The binder covers a largely helical surface of DprA-like DNA processing chain A, where a strip of aromatic and aliphatic side chains is bordered by arginines. Arginines offer two kinds of contact: their charged tips pair with acids, and their long stems pack against nonpolar groups.

Target sequence: MKAQDAELAAWLKTNPAFVLGVTGSRGWTRRSSVWVPLTRMLRHHRRLVVRNGKARRGADRHVSDWAERFPDHLVLEDPHPADWGRHGNQAGFLRNQEMVDAGMDALMAWALPCEKKAPWCPPGEHPTHGTFDCVEKARAAGIPIHFSPEGMSW

Starting minibinder, 86 residues: MEDLLNILGFKNGDDVWRKFFLKLMDIMENRIISDKGIEKVFKYIIIFIQLLKNTNDEDDKEIYLFLIKLGFDIIYEAVKNKKKKQ

Folding the sequences together gives this model.
Amino acid sequence: MKAQDAELAAWLKTNPAFVLGVTGSRGWTRRSSVWVPLTRMLRHHRRLVVRNGKARRGADRHVSDWAERFPDHLVLEDPHPADWGRHGNQAGFLRNQEMVDAGMDALMAWALPCEKKAPWCPPGEHPTHGTFDCVEKARAAGIPIHFSPEGMSW
Amino acid sequence: MEDLLNILGFKNGDDVWRKFFLKLMDIMENRIISDKGIEKVFKYIIIFIQLLKNTNDEDDKEIYLFLIKLGFDIIYEAVKNKKKKQ
């Protein structure tokens, strides 16, 4: 267990909170589709930890901008930036596994269709690969997945 | 809008969203809501209606509409819970 994860686990014992993982495409532009469901989650659960991969734009950025509006005792952001310098092309996938392994009560996803033609693309229509990877890892761990806007499915 | 912001104690740079949500969370944690607390939430709702009217940003429109509804929902729940305790 990483020191960051151990510190959060200790904090959660005295500060119970819903641990929400987030993932989404770097091209996601609709800020309201991120802020509204996050606010619903905060209202419902009263206190959130938001586990965020910290991409500089897209859904991750919208989540960070939302979380910054609240004091830490209501919304605590748990950052998991990918180490591109150390791991290159695998950094995002390793970061996604790290996020899932740390444990979460649910994952919320903002998924755009992939428009790339990479050799490793699954056949047919699929979400952008970083988001798809995170969703599949969370599914394998038995974590409930919520796509936003509500009713979207991959 | 400036008069409502002054009545609510806003200063330059204050975040209307943050203050509103903190007030709603406080209402949810208290056992009894006062008439003045309800009035404060209504003042916030009026601010969001004015912001909604003055924006062309579709994301802002959705967010302000959501906040307006949330304010009314919280007041309704608080009044309903007060009735149960009587």

Helix 2 of the binder lays Trp17, Phe21 and Met25 along the strip. Helix 4 adds Ile63 and Phe66, and its acidic first turns meet target Arg30, Arg31 and Ser32. All structures and binding effects described here are inferred by computation, not observed in experiments. Each step alters the parent sequence, meaning the best design so far, and is compared with it.

## Step 1: D59S+F66M

With D59S+F66M, the design is far less likely to bind, by the model. In the parent sequence, Asp59 hydrogen-bonds to the backbone of target Arg31 and Ser32, while Phe66 lies against target Val36, Thr39 and Arg40. The variant cannot be placed reliably, so its contacts are unknown. Losing the carboxylate, the ring or both could be responsible.

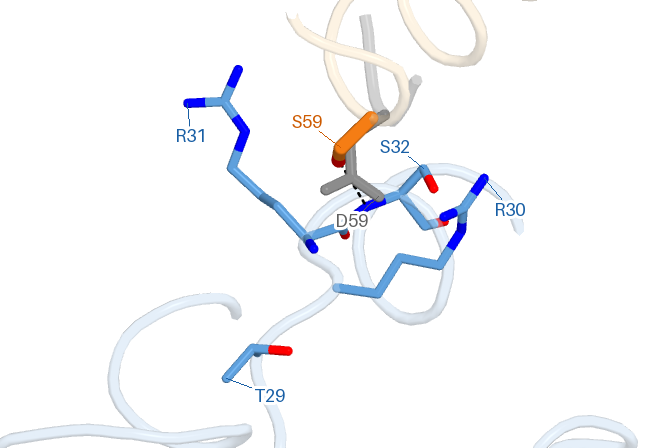
D59S beside target Arg30, Arg31 and Ser32, with the old side chain in gray, the new one in orange and target residues in blue. In every panel, a dashed line is a polar contact in that particular model; some don't hold up in repeat predictions, and the text doesn't count them.

## Step 2: D15Q+W17V+I63T

D15Q+W17V+I63T makes predicted binding much less likely. The changes remove an acid paired with target Arg69 and shrink both binder residues that rest on target Trp35. No dependable arrangement emerges, perhaps because valine and threonine cover too little of this aromatic patch.

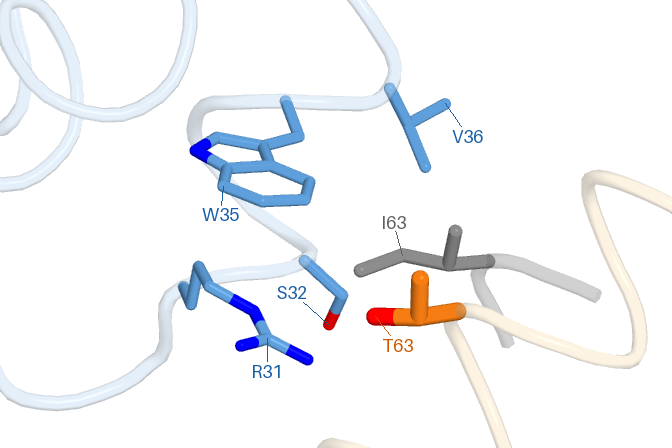
I63T near target Ser32, Trp35 and Val36.

## Step 3: F21Y+M28I

The model rates F21Y+M28I less likely to bind. Tyr21 keeps the old ring's contacts with target Thr39, Leu42 and Phe70 and adds a hydrogen bond to the backbone of target Arg43. Ile28, however, only grazes that arginine, and binder positions 25 and 28 both lose touch with target Arg46. The lost packing may outweigh the new bond.

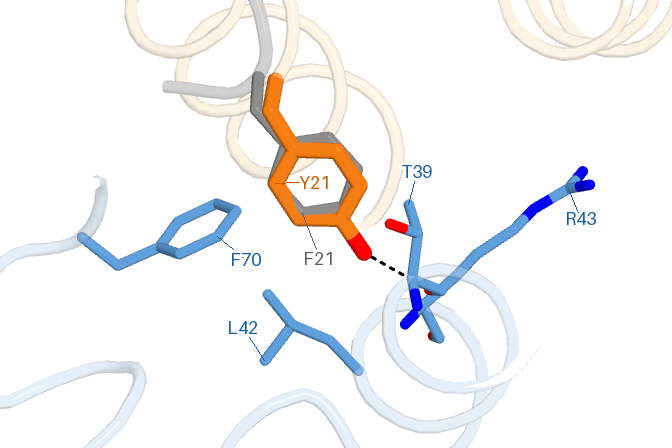
F21Y among target Thr39, Leu42, Arg43 and Phe70.

## Step 4: R18L+D59S+L70R

For R18L+D59S+L70R, the computed chance of binding falls steeply. In the parent sequence, Arg18 touches target Pro71 and Leu70 leans on target Arg43; the variant has no trustworthy placement. Arg70 would bring like charges together, and Asp59 is again missing, so there are at least two plausible causes.

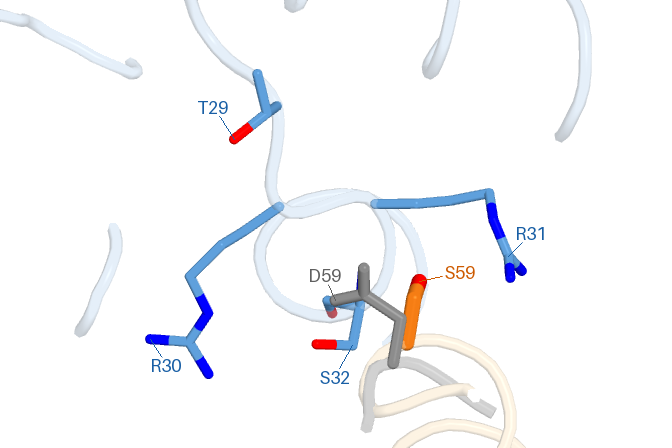
D59S laid onto the parent's pose, near target Arg30, Arg31 and Ser32.

## Step 5: D15Q+W17F+R18S

D15Q+W17F+R18S is about as likely to bind as the parent sequence, by the model, and is not kept. Gln15 gives up the salt bridge to target Arg69, while Ser18 hydrogen-bonds to that residue's backbone. Phe17 retains the tryptophan's partners and also reaches target Trp66. Another aromatic ring thus seems acceptable here, and the salt bridge dispensable in this combination.

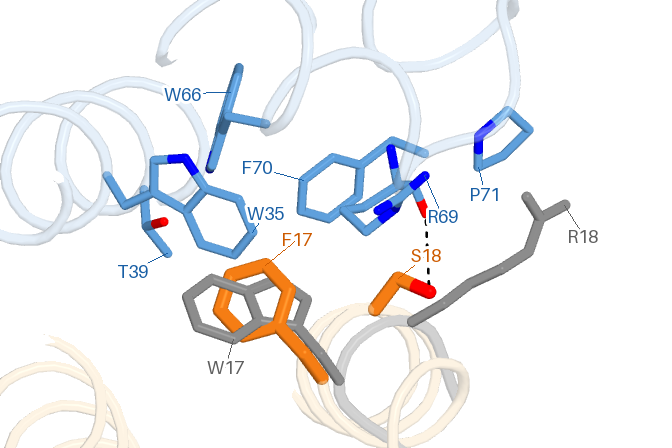
W17F and R18S with target Trp35, Trp66, Arg69 and Phe70.

## Step 6: D60H+I63V+I74F

Binding is predicted to be far less likely after D60H+I63V+I74F. Beforehand, binder Asp60 pairs with target Arg31, Ile63 sits on target Ser32 and Trp35, and Ile74 just brushes target Arg43. The variant's position is too uncertain to separate the effects of a lost charge, a trimmed side chain and an added ring.

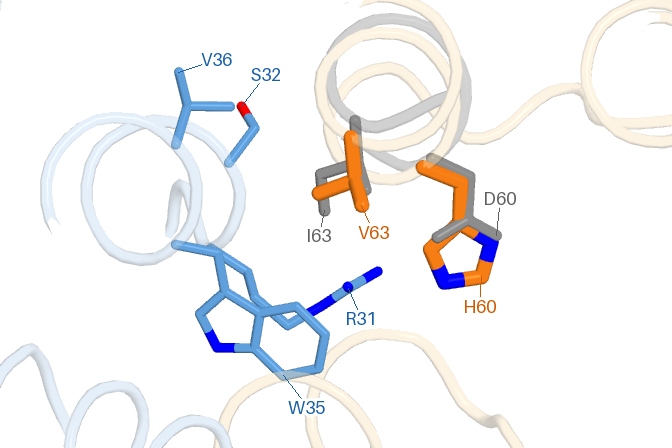
I63V and D60H overlaid on the parent's pose, beside target Arg31, Ser32 and Trp35.

## Step 7: W17L+D59T+F66S

W17L+D59T+F66S lowers the modelled likelihood of binding. The binder settles differently, with Leu17 on target Thr39, Thr59 on target Arg46 and Ser66 on target Phe70. None keeps its former partners, which suggests that the two rings and the aspartate together help set the orientation.

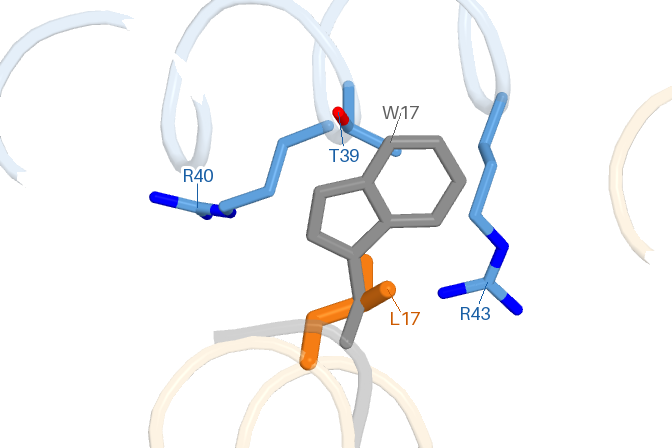
W17L with the old binder laid onto the new pose, near target Thr39, Arg40 and Arg43.

## Step 8: D60E+L70K

D60E+L70K leaves the design much less likely to bind, according to the model. No reliable complex is available to inspect. Glu60 preserves the charge that pairs with target Arg31, though with a longer reach, whereas Lys70 puts a positive charge where leucine meets target Arg43. As in step 4, repulsion is a reasonable but unproven explanation.

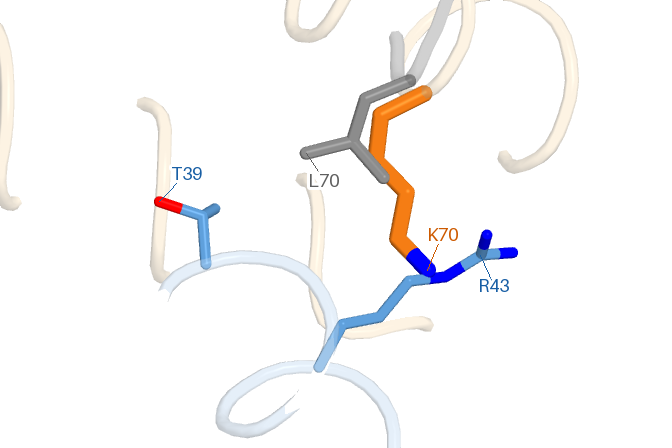
L70K superimposed on the parent's pose, beside target Thr39 and Arg43.

## Step 9: R18S+E29N+L70F

With R18S+E29N+L70F, the design is more likely to bind, by the model, and becomes the parent sequence. Ser18 touches target Phe70 in place of Pro71. Asn29 hydrogen-bonds to target Arg46, where Glu29 had no lasting contact. The binder's new Phe70 stays against target Arg43, a pairing that suits a ring and a cation. Binder Trp17, Leu22 and Met25 gain packing, although Glu62 and Ile63 lose contacts with target Ser32. No single change can take the credit.

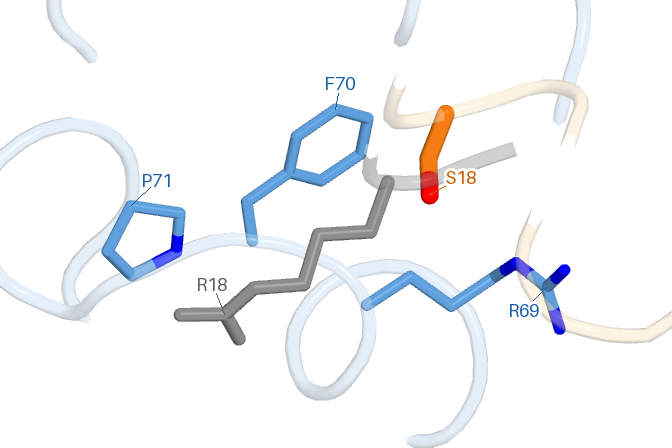
R18S beside target Arg69, Phe70 and Pro71.

## Step 10: F21P+I63R+D73N

The model finds F21P+I63R+D73N far less likely to bind. It offers no firm placement, but each change has a plausible cost. Proline removes a ring from the nonpolar strip and may distort helix 2, arginine replaces the hydrophobic contact with target Trp35, and asparagine cannot keep Asp73's salt bridge to target Arg43.

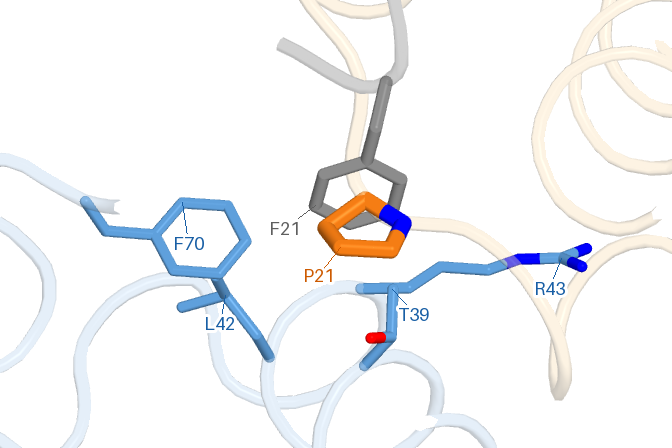
F21P laid onto the parent's pose, among target Thr39, Leu42, Arg43 and Phe70.

## Step 11: N29E+I63G

N29E+I63G sharply reduces the predicted chance of binding. Glu29 trades a hydrogen bond for a salt bridge with target Arg46, but Gly63 has no side chain to cover target Trp35. Binder Trp17 also loses target Trp66, Arg69 and Phe70. Glycine, which tends to destabilize helices as well, is the likelier cause, since the starting design accommodates Glu29.

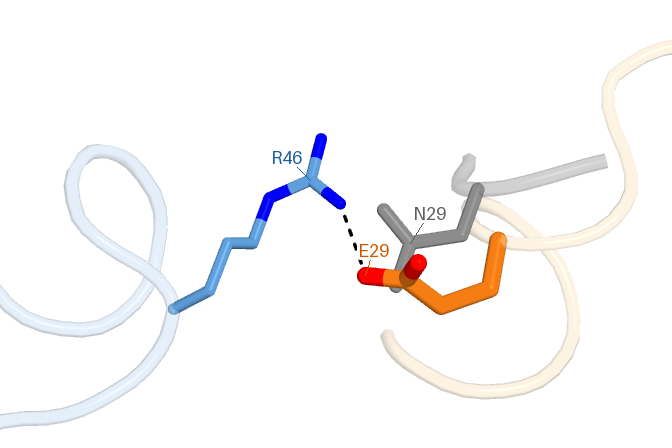
N29E next to target Arg46.

## Step 12: F21Y+F66W

F21Y+F66W is less likely to bind, by the model. Binder Trp66 keeps the contacts with target Val36, Thr39 and Arg40. Tyr21 hydrogen-bonds to the backbone of target Thr39 but leaves Leu42 and Arg43, and binder Asp73 loses its salt bridge. Both Tyr21 variants therefore gain a hydrogen bond yet fare worse, although neither tests tyrosine alone.

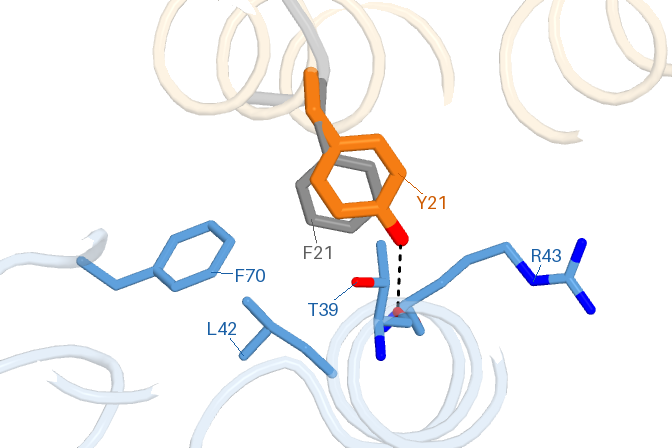
F21Y with target Thr39, Leu42, Arg43 and Phe70.

## Step 13: F21V+F66Y

F21V+F66Y makes modelled binding more likely, and both changes join the parent sequence. Tyr66 preserves the old ring's packing and adds a hydrogen bond to target Arg43. The smaller Val21 touches only target Thr39 and Phe70, while binder Met25 takes up target Leu42 and binder Leu22 reaches target Pro71. The gain may come from the hydroxyl, the repacking or both, and it occurs despite binder Arg31 approaching the like-charged target Arg46.

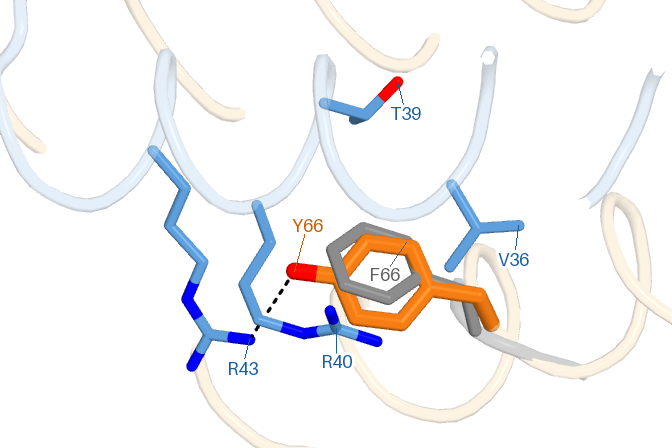
F66Y against target Val36, Thr39, Arg40 and Arg43.

## Step 14: M28L+K69E+K83L

After M28L+K69E+K83L, the computed likelihood of binding is essentially unchanged, and the parent sequence stays. Leu28 packs much as methionine does, and its backbone hydrogen-bonds to target Arg46 as binder Asn29 loses its own bond there. Glu69 removes a positive charge near target Arg43 without forming a stable pair, and position 83 remains out of contact. Gains and losses may simply cancel.

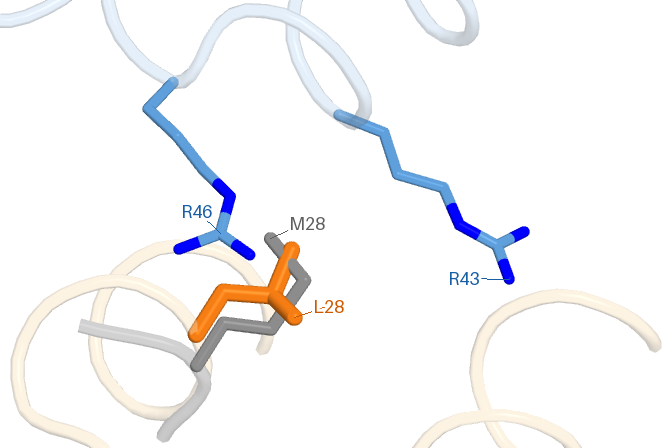
M28L beside target Arg43 and Arg46.

## Step 15: L22T+M25V+M28L

L22T+M25V+M28L is neither more nor less likely to bind, by the model, and is set aside. Thr22 gives up target Phe70, and Val25 and Leu28 give up target Arg43. In exchange, Thr22 and Val25 both reach target Leu74, and the Leu28 backbone bonds to target Arg46. This part of helix 2 appears able to pack in several comparable ways.

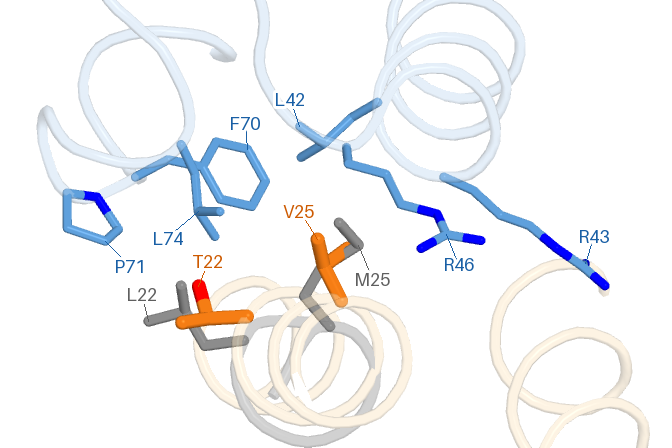
M25V and L22T near target Leu42, Arg46, Pro71 and Leu74.

## Step 16: M28L+I47L+D59Q

Predicted binding holds level with M28L+I47L+D59Q, so these changes are not carried forward. Leu28 behaves as in step 14, and binder position 47 makes no persistent contact. Gln59 loses the salt bridge to target Arg30 and the bond to the Ser32 side chain, but still hydrogen-bonds to the backbone of target Arg31 and Ser32. Reaching that backbone may matter more than carrying a charge.

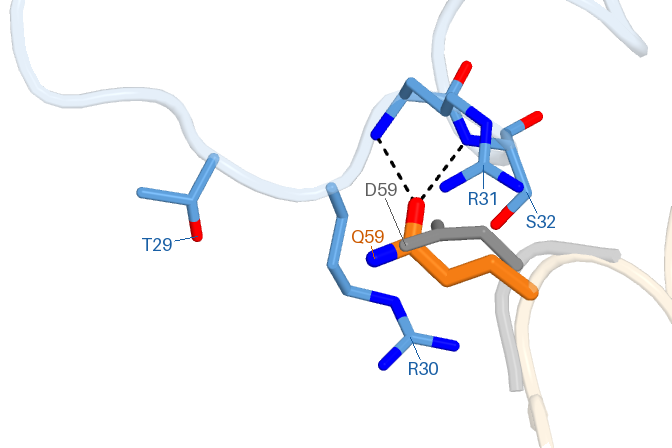
D59Q beside target Arg30, Arg31 and Ser32.

## Step 17: E58L+F70Y

By the model, E58L+F70Y is less likely to bind. Leu58 loses a marginal contact with target Arg30. Tyr70 still rests on target Arg43, but binder Met25 and Met28 both lose that arginine, and Met28 also loses target Arg46. The hydroxyl may disturb this shared packing, or removing an acid near the arginines may hurt; the contacts do not decide between them.

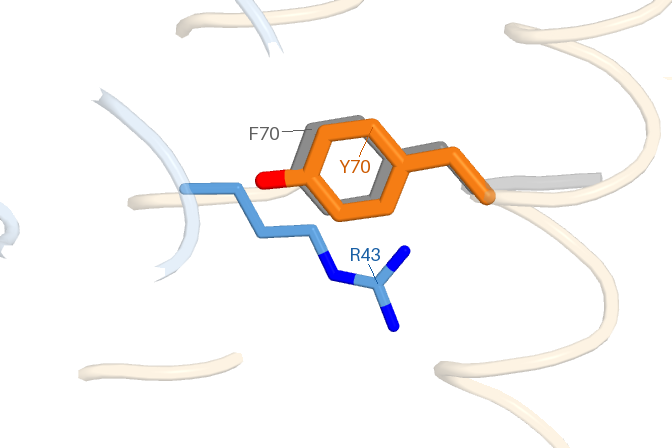
Binder change F70Y against target Arg43.

## The resulting design

The best design comes from step 13 and carries R18S+F21V+E29N+F66Y+L70F. By the model, it is far more likely to bind than the starting design, and its interface is predicted with confidence.

Final sequence: MEDLLNILGFKNGDDVWSKFVLKLMDIMNNRIISDKGIEKVFKYIIIFIQLLKNTNDEDDKEIYLYLIKFGFDIIYEAVKNKKKKQ

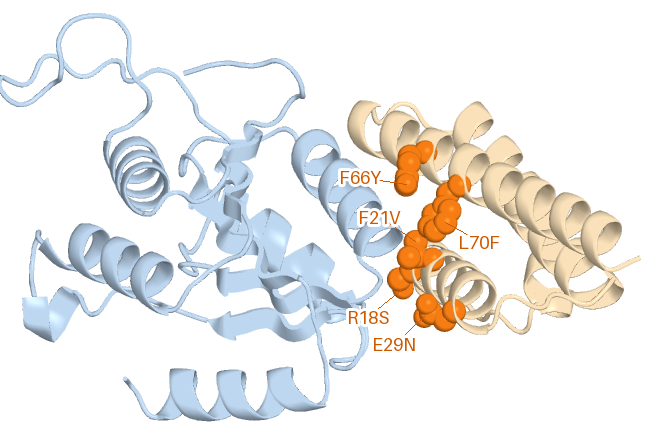
The whole final complex, with the target in pale blue, the binder in pale orange and side chains that differ from the start as orange spheres.

## What this target wants

Because changes always come in groups, preferences at single positions are inferences. On binder helix 2, the predictions favor an aromatic residue at 17, tryptophan or phenylalanine, against target Trp35, Trp66 and Phe70. Valine suffices at 21 alongside Tyr66. Ser18 and Asn29 suit the edges, while positions 22, 25 and 28 tolerate some variation.

On helix 4, they favor aspartate or glutamine at 59 to reach the backbone of target Arg31 and Ser32, with Asp60 retained nearby and isoleucine at 63 over target Trp35. Binder Tyr66, Phe70 and Asp73 surround target Arg43 with a hydrogen bond, an aromatic ring and an opposite charge.

The predictions disfavor designs with aliphatic residues at 17, tyrosine or proline at 21, serine or threonine at 59, any tested replacement of Ile63, or methionine, serine or tryptophan at 66. At 70, tyrosine accompanies a plain loss and a positive charge a large one. An extra hydrogen bond or salt bridge appears to be poor compensation when the surrounding packing is lost.